Side-chain changes in a minibinder against a Bacillales N-acetyltransferase

This site on an N-acetyltransferase from Bacillales asks a binder to cover nonpolar surface while satisfying the polar groups around it. Proline, phenylalanine and tryptophan rings lie among serines, asparagines, charged side chains and exposed loop backbone, and any polar group that loses its water needs a new partner. The structures and binding outcomes described here all come from computational prediction and are not measurements.

Target sequence: MSATIAIDKLHNGQTFYVRYLSINDLPLIMQLQEKVKHALSSPATLEPLSEEEFKIILSGHQLMIGVFLEERMIAFRAMLEPEIDNEHLGIDAGLPPEELPKVLYSEISNVDPEYRGNGLQTYMGKLLMERLDKKRFQYVCATVAPFNIPSLKDKLLLGMKIVALKEKYSGKLRYVLMNSLSETDKDSCKDKITISMNDSNAQQKCLKSGFQGSSIKQKNNDWYVVFSK

Starting binder, 82 residues: MVSREAARAVLAAAGLDNLNIRDYYDLMDDIDDPEERLKTAAKNLVFQNFQGLPPEIFEDALRLIEAGDYEAFFERYGIRQD

Computed backbone of the complex, before any changes:
Amino acid sequence: MSATIAIDKLHNGQTFYVRYLSINDLPLIMQLQEKVKHALSSPATLEPLSEEEFKIILSGHQLMIGVFLEERMIAFRAMLEPEIDNEHLGIDAGLPPEELPKVLYSEISNVDPEYRGNGLQTYMGKLLMERLDKKRFQYVCATVAPFNIPSLKDKLLLGMKIVALKEKYSGKLRYVLMNSLSETDKDSCKDKITISMNDSNAQQKCLKSGFQGSSIKQKNNDWYVVFSK
Amino acid sequence: MVSREAARAVLAAAGLDNLNIRDYYDLMDDIDDPEERLKTAAKNLVFQNFQGLPPEIFEDALRLIEAGDYEAFFERYGIRQD
Repeated sequence: MSATIAIDKLHNGQTFYVRYLSINDLPLIMQLQEKVKHALSSPATLEPLSEEEFKIILSGHQLMIGVFLEERMIAFRAMLEPEIDNEHLGIDAGLPPEELPKVLYSEISNVDPEYRGNGLQTYMGKLLMERLDKKRFQYVCATVAPFNIPSLKDKLLLGMKIVALKEKYSGKLRYVLMNSLSETDKDSCKDKITISMNDSNAQQKCLKSGFQGSSIKQKNNDWYVVFSK
Repeated sequence: MVSREAARAVLAAAGLDNLNIRDYYDLMDDIDDPEERLKTAAKNLVFQNFQGLPPEIFEDALRLIEAGDYEAFFERYGIRQD
């Protein structure tokens, strides 16, 4: 049994703890994924992982954590060490080929619908970021669809920046985000450009000019991305 | 202009004939204004699901949402609200 890595409280005062998951946790992982899947009115947008895919993640070194109320798992999050192929997010982020093996993806999380609103997704993401082997892994990447505001906020709060906006996965427009773990961005960015999330072409041109998306904001029934260089 | 029949046929062929705006709206819980919340949810639904469909479907859906014609969007594309 792995040791507890964090103890904290839900907004209602209930105490939870966090630990790494192992293959012995697979039944709880599958039960929670099924609960999340069944809570959707339209299952078309969720792509659940198979038992085999979870086994691969769990065979990795400390890439998956769970949040517990006593024996009950109420959330999990995992990082994935991706295979290096032509769709690798490090390529979209402009990394040279020798850096691609140092990339993790942070796109896999489930939160029990009864416990939404406690910030658990980002809480888990921060713990994973703090505790990963920074000698092996230098970058964390993710993709997010435009207007998926909760997911964008999660990735930005984890220190990721928008580095590309392009078609992925057979023609679907996605932001590509990356956090460079070995390099802290201590310098203030001097140039800022705010562009409507609706304007894909302007955002793409801005990104090609070397800007990165650092925050989002809402104004007058519209969403904007703040780009800086 | 996209007809109701064409819109629903395209979505059905893609396995998208059971979409529900509540799955998206409920996730936008940090947006206080109901109109802003609905608009953001509808745009996310379209960006998540309508790309890879004929471009006129994507453009028509966004045009309806941008104009605030949400009932027309839901009816044309068979989007549930429950």

At the start, binder helix 3 runs across the target's P146, F147 and W223, while helix 2 and a nearby loop meet the target's L40 to S42. Each trial mutates the reference, meaning the best design so far. Target residues are labelled as such, and all others belong to the binder.

Trial 1 is Y24M+E36R. Y24, in helix 2, grazes target T45, while E36, in helix 3, hydrogen-bonds to target Q218 and rests against target N221. Benchmarked against the reference, the variant ranks far lower for predicted binding. No reliable bound arrangement emerges, so there are no new contacts to interpret and neither mutation can be singled out.

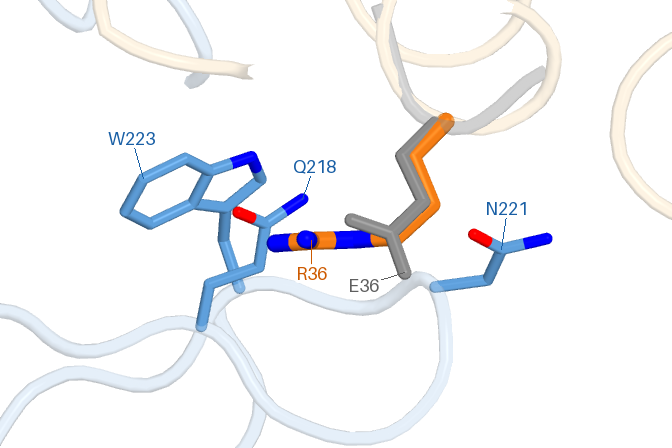
E36R laid onto the earlier pose near target Q218, N221 and W223, with the old side chain gray, the new one orange and target residues blue. These views use one predicted model apiece and draw its polar contacts as dashes; some don't hold up in repeat predictions, and the text doesn't count them.

Trial 2, M28W+Q51T, changes two loop residues. M28 lies against target I149 and P150, and Q51 contacts target K172 and L173, hydrogen-bonding to the latter's backbone. According to the structural model, the pair decreases binding. W28 keeps only target P150, and T51 holds target L173 but loses target K172. Although F47 gains contact with target L173, poorer coverage at either mutated site may explain the decline.

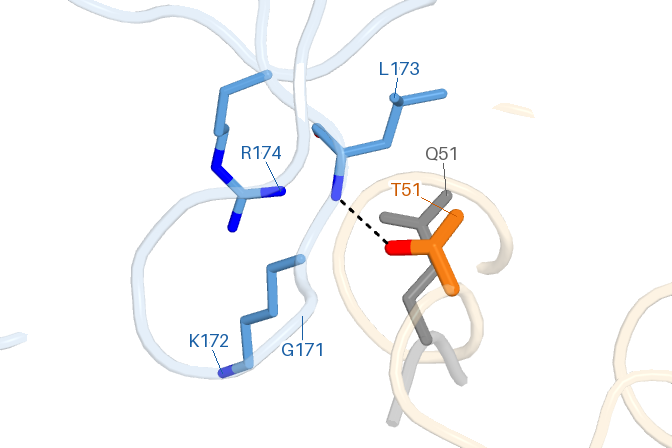
Q51T beside target G171, K172, L173 and R174.

Trial 3 is I31L+K43M. Loop residue I31 touches target W223, and K43, in helix 3, lies along target F147 and hydrogen-bonds to target N198. The variant is predicted to bind far less strongly than the reference. The ring contacts survive, but methionine cannot replace lysine's hydrogen bond. The binder shifts, breaking the bonds from E36 to target Q218 and from N44 to target P146. The lysine's amine may help position the helix, though I31L could also contribute.

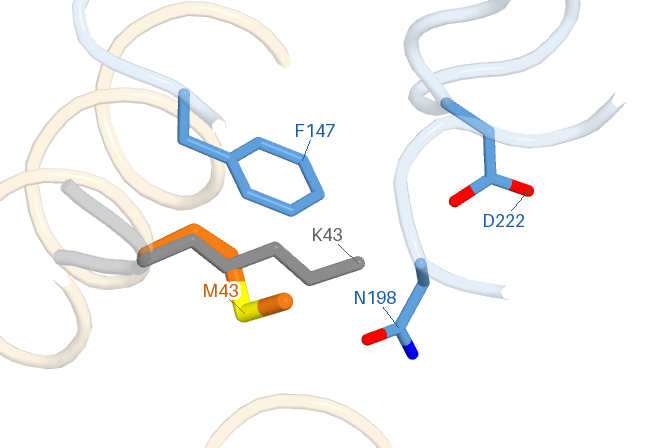
K43M with target F147, N198 and D222.

Trial 4, K39R+N44D, lies within helix 3. K39 hydrogen-bonds to the backbone of target N221, and N44 to that of target P146 while touching target F147 and N148. The variant is expected to bind about on par with the reference. R39 only brushes target N221, and D44 keeps the packing but has no side-chain donor for the backbone bond. Those bonds appear dispensable here, and the starting design remains the reference.

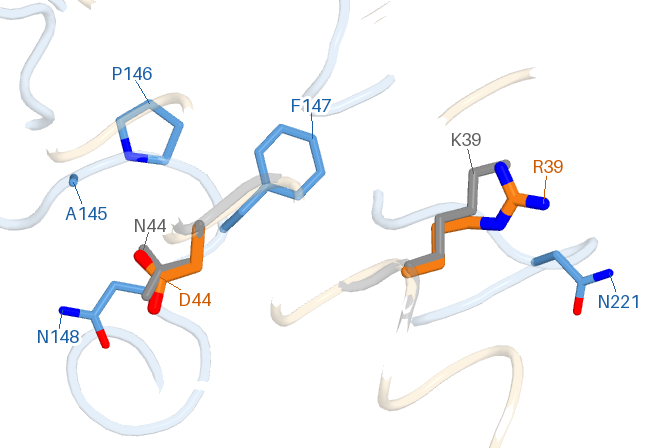
N44D and K39R with target P146, F147, N148 and N221.

Trial 5, K39R+F47Y, again replaces the lysine bonded to target N221, along with the helix 3 phenylalanine resting on target P146 and F147. Under these mutations, the modelled interface becomes stronger, and the variant becomes the reference. R39 keeps the backbone bond and adds a salt bridge to target D222. Y47 preserves the ring packing, and its backbone hydrogen-bonds to target R174. Adding polar contacts without sacrificing packing plausibly helps, but this trial cannot divide the credit.

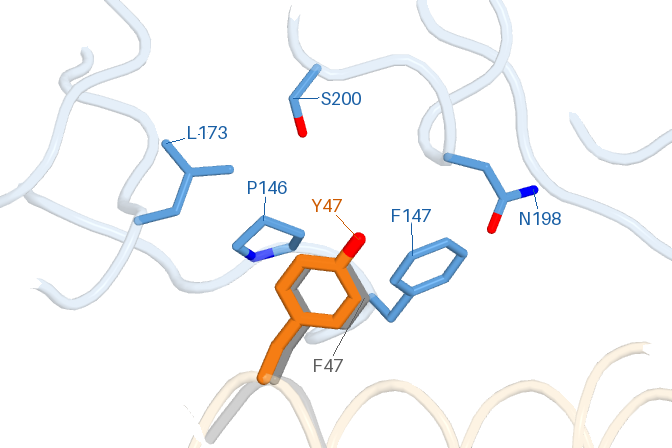
F47Y among target P146, F147, L173, N198 and S200.

Trial 6 is E36L+N49M, both in helix 3. E36 meets target Q218 and N221, whereas N49 has no consistent partner. Against the reference, the variant ranks higher for predicted binding, and both mutations are carried forward. L36 gives up a hydrogen bond but nestles against target Q218, N221, D222 and W223, and M49 reaches target T45. T40 takes over contact with target I149 from M28. Leucine probably suits this spot because it offers nonpolar surface beside the tryptophan and removes a negative charge near the aspartate.

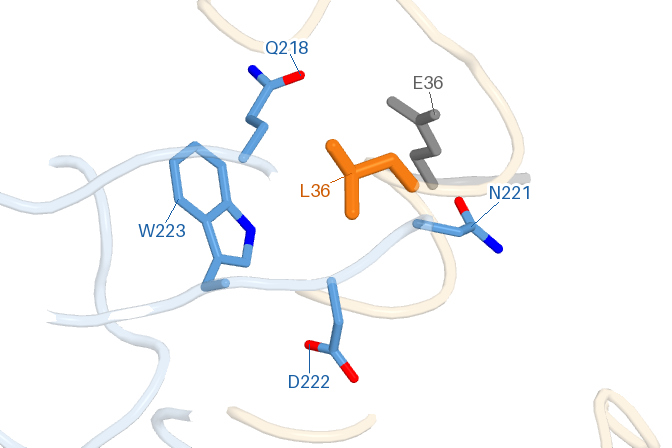
E36L with target Q218, N221, D222 and W223.

Trial 7, M49N+L62M, removes the methionine touching target T45 and changes a helix 4 leucine with no stable target contact. According to the model, binding is essentially unaffected, so the reference stays. N49 finds no partner, M62 skims target N198, and N18 loses a backbone hydrogen bond to target S42. Since reverting position 49 seems to cost little, E36L is the likelier source of the preceding gain.

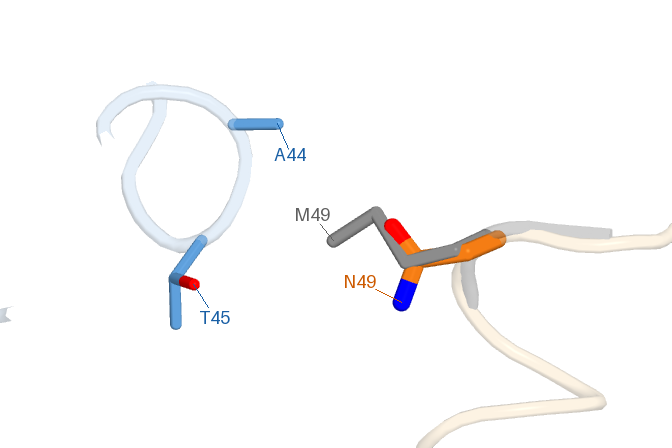
M49N near target A44 and T45.

Trial 8 is N20T+L27F. Loop residue N20 leans on target S41, and L27, in helix 2, lightly touches target R116 and P150. The variant is computed to bind about as strongly as the reference and is not kept. T20 retains its contact, while F27 lies against target R116 and bonds to it through the backbone. D29 gains a salt bridge to that arginine, but N18 loses a hydrogen bond to target S42. The gains may be small or offset by that loss.

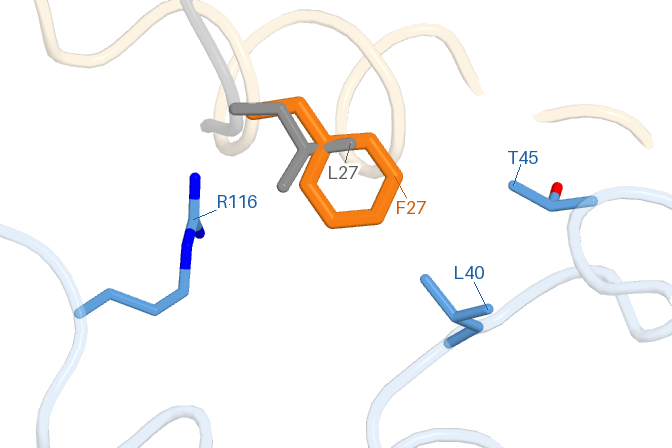
L27F with target L40, T45 and R116.

Trial 9, L36Y+Q48N, returns to helix 3. L36 sits against target Q218 and N221 to W223, while Q48 touches target A145 and hydrogen-bonds to target R174. The variant is expected to show far weaker binding than the reference. Y36 bonds to the backbone of target D222 but leaves target W223, and N48 hardly reaches its neighbours. N18, T40 and N44 also lose interactions. Tyrosine may be too bulky, asparagine too short, or both.

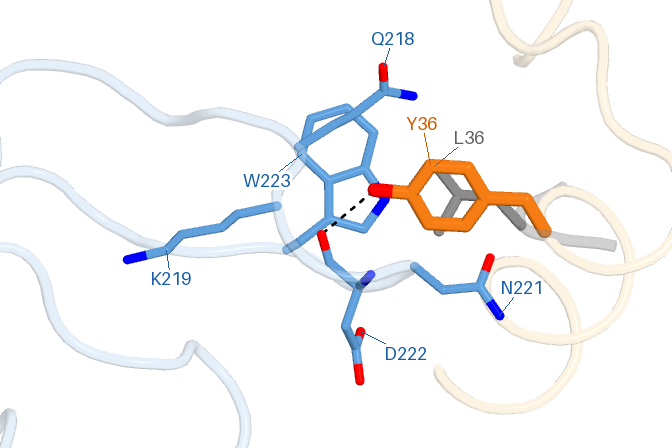
L36Y with target Q218, N221, D222 and W223.

Trial 10 is L16Q+R80P, at loop positions in slight contact with target A44 and S41, respectively. Under this pair, the predicted interface becomes far weaker. Neither new residue holds a target contact, and the binder moves, losing hydrogen bonds from N18 and N44 and the packing of M49. The slight original contacts do not explain so large a drop. A polar replacement for leucine, or proline's constrained backbone, may alter the binder's own shape.

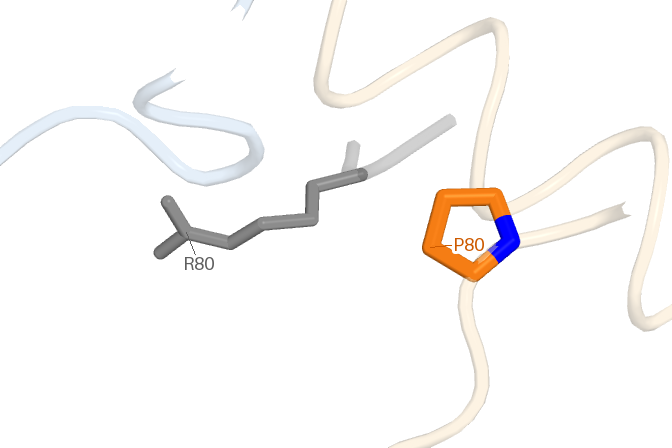
R80P, with the old binder laid onto the new pose and no target residue close enough to draw.

Trial 11, G15I+D33N, also changes loops. G15 grazes target A44, and D33 grazes target N221. Compared with the reference, the variant ranks far lower for predicted binding. N33 gains a hydrogen bond to target N221, but I15 has no lasting contact, and the binder shifts so that N18 and N20 release target S42 and S41. Glycine may permit a loop conformation that larger residues disfavor.

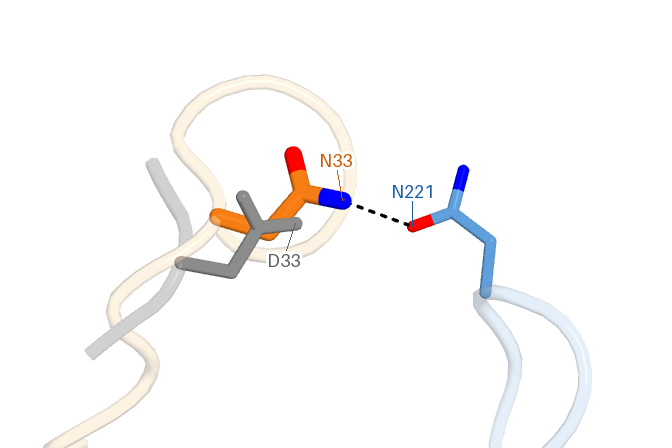
D33N beside target N221.

Trial 12 is L19Y+E35N. Loop residue L19 brushes target S42 and A44, and E35, in helix 3, just reaches target N221. According to the structural model, the pair greatly decreases binding. Neither replacement engages the target, the binder is displaced, and N18 and N20 again lose their serine partners. The effect is probably indirect, perhaps because L19 helps support the loop that presents those asparagines.

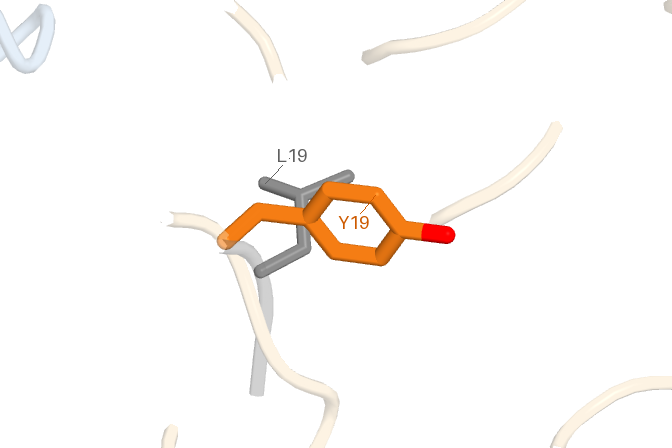
L19Y, with the old binder laid onto the new pose and no target residue near enough to show.

Trial 13 is R39D+Q48Y. In helix 3, R39 engages target N221 and D222, and Q48 meets target A145 and R174. The variant is predicted to bind much less strongly than the reference. D39 puts a negative charge beside target D222, and Y48 keeps its packing but loses the hydrogen bond to target R174. Repulsion and lost polar contacts likely outweigh a new bond between Y24 and target T45.

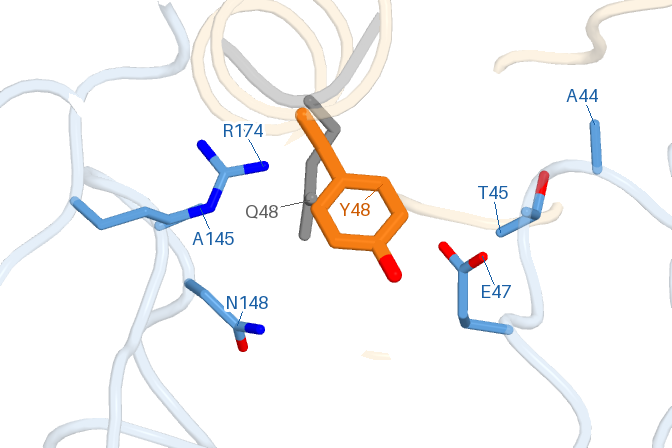
Q48Y with target T45, A145, N148 and R174.

Trial 14, R39K+Q51S, changes the arginine paired with target D222 and the loop glutamine lying on target K172 and L173. Expected binding is roughly level with the reference, which is retained. K39 keeps the backbone bond to target N221 without the salt bridge, and S51 touches only target K172. Y47 picks up target L173, while N18 loses a bond to target S42. The salt bridge thus seems optional, which hints that F47Y mattered more in trial 5.

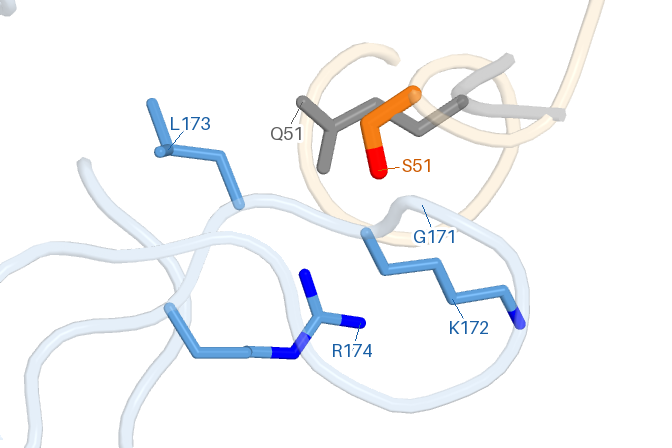
Q51S beside target G171, K172, L173 and R174.

Trial 15 is N18V+N44A. Loop residue N18 hydrogen-bonds to target S42, and N44, in helix 3, bonds to target P146 and touches target F147 and N148. The modelled interface becomes neither clearly stronger nor weaker, and the reference stands. V18 only skims target S42, and A44 keeps just target F147. Q48 trades packing on target A145 for a bond to the backbone of target T45, and M49 moves from target T45 to target A44. These adjustments may compensate, but neither asparagine looks essential.

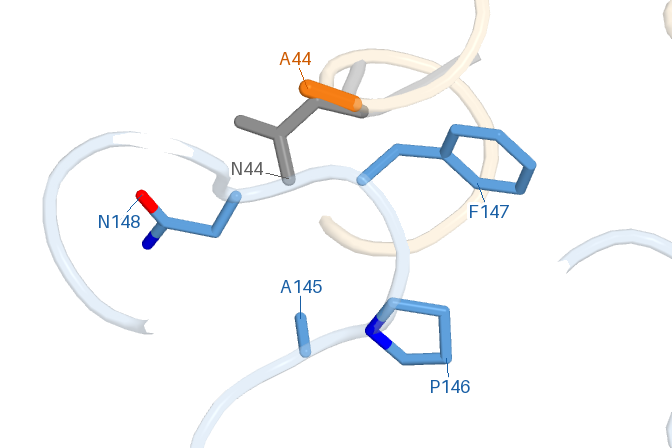
N44A with target A145, P146, F147 and N148.

Trial 16, M28Y+L36R, replaces the loop methionine on target P150 and the helix 3 leucine beside target W223. Benchmarked against the reference, the variant ranks far lower for computed binding. Y28 adds contact with target I149 and a bond to the backbone of target F147. R36 keeps target Q218 and N221 but loses target D222 and W223, while N18, T40 and N44 also shed contacts. As in trial 9, losing the tryptophan contact is a plausible cause, although the partner mutation may share responsibility.

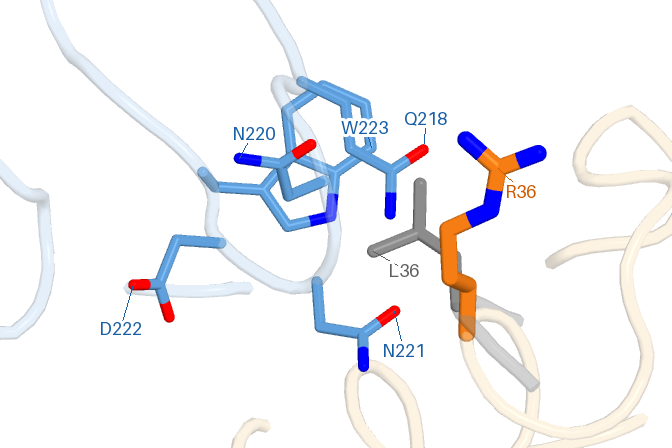
L36R with target Q218, N221, D222 and W223.

Trial 17 is G15E+L16I, at adjacent loop positions that both lightly touch target A44. According to the model, the pair sharply decreases binding. E15 hydrogen-bonds to target S41, I16 has no stable partner, and the binder settles differently. R22 now meets target E107 and I108, and D23 pairs with target K155, but N18 and N20 leave their serines. A reshaped loop may be steering the binder into a poorer placement despite the new salt bridges.

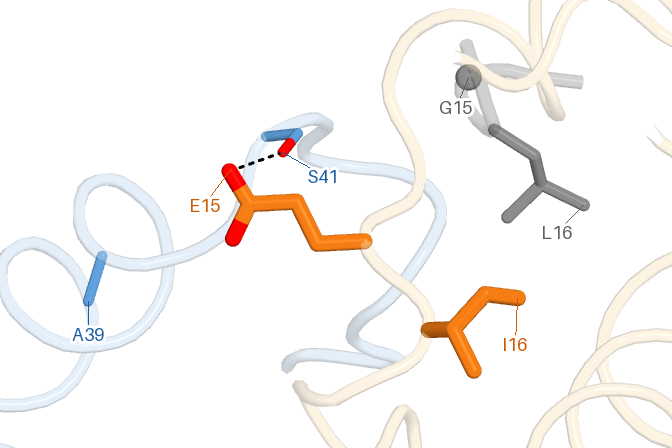
L16I and G15E near target A39 and S41, with the old binder laid onto the new pose.

The best design overall is the trial 6 variant, which carries E36L+K39R+F47Y+N49M. It ranks far above the start for predicted binding, and its interface is modelled with confidence.

Final sequence: MVSREAARAVLAAAGLDNLNIRDYYDLMDDIDDPELRLRTAAKNLVYQMFQGLPPEIFEDALRLIEAGDYEAFFERYGIRQD

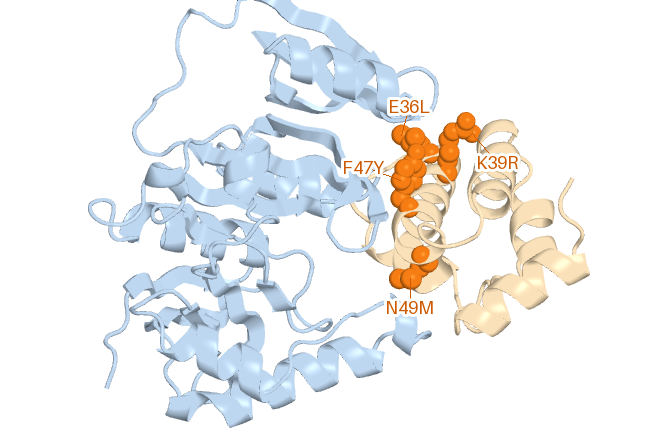
The whole final complex, with the target pale blue, the binder pale orange and side chains that differ from the start as orange spheres.

The predictions favor an interface carried by binder helix 3. At position 36 they prefer leucine, a compact nonpolar side chain that reaches target W223, over variants bearing glutamate, arginine or tyrosine. They favor lysine or arginine at 39 near target D222, lysine at 43 between target F147 and N198, tyrosine at 47 over target P146 and F147, and glutamine at 48 to reach target R174. In the best design, D23 also bonds to the target's S41 and S42 backbone, D30 pairs with target K153, and T40 meets target W223, though no trial varies them. Positions 18, 20, 27, 44 and 49 appear more tolerant.

The predictions disfavor a negative charge at 39, loss of the amine at 43, and large aromatics at 28 or 48. They also argue for keeping G15, L16 and L19, which scarcely meet the target, yet every variant that alters them shifts the binder and ranks far lower. Because all mutations come in pairs, each preference remains an inference. Overall, the modelled target rewards close packing and compatible charges along helix 3, with the binder's supporting loop left in shape.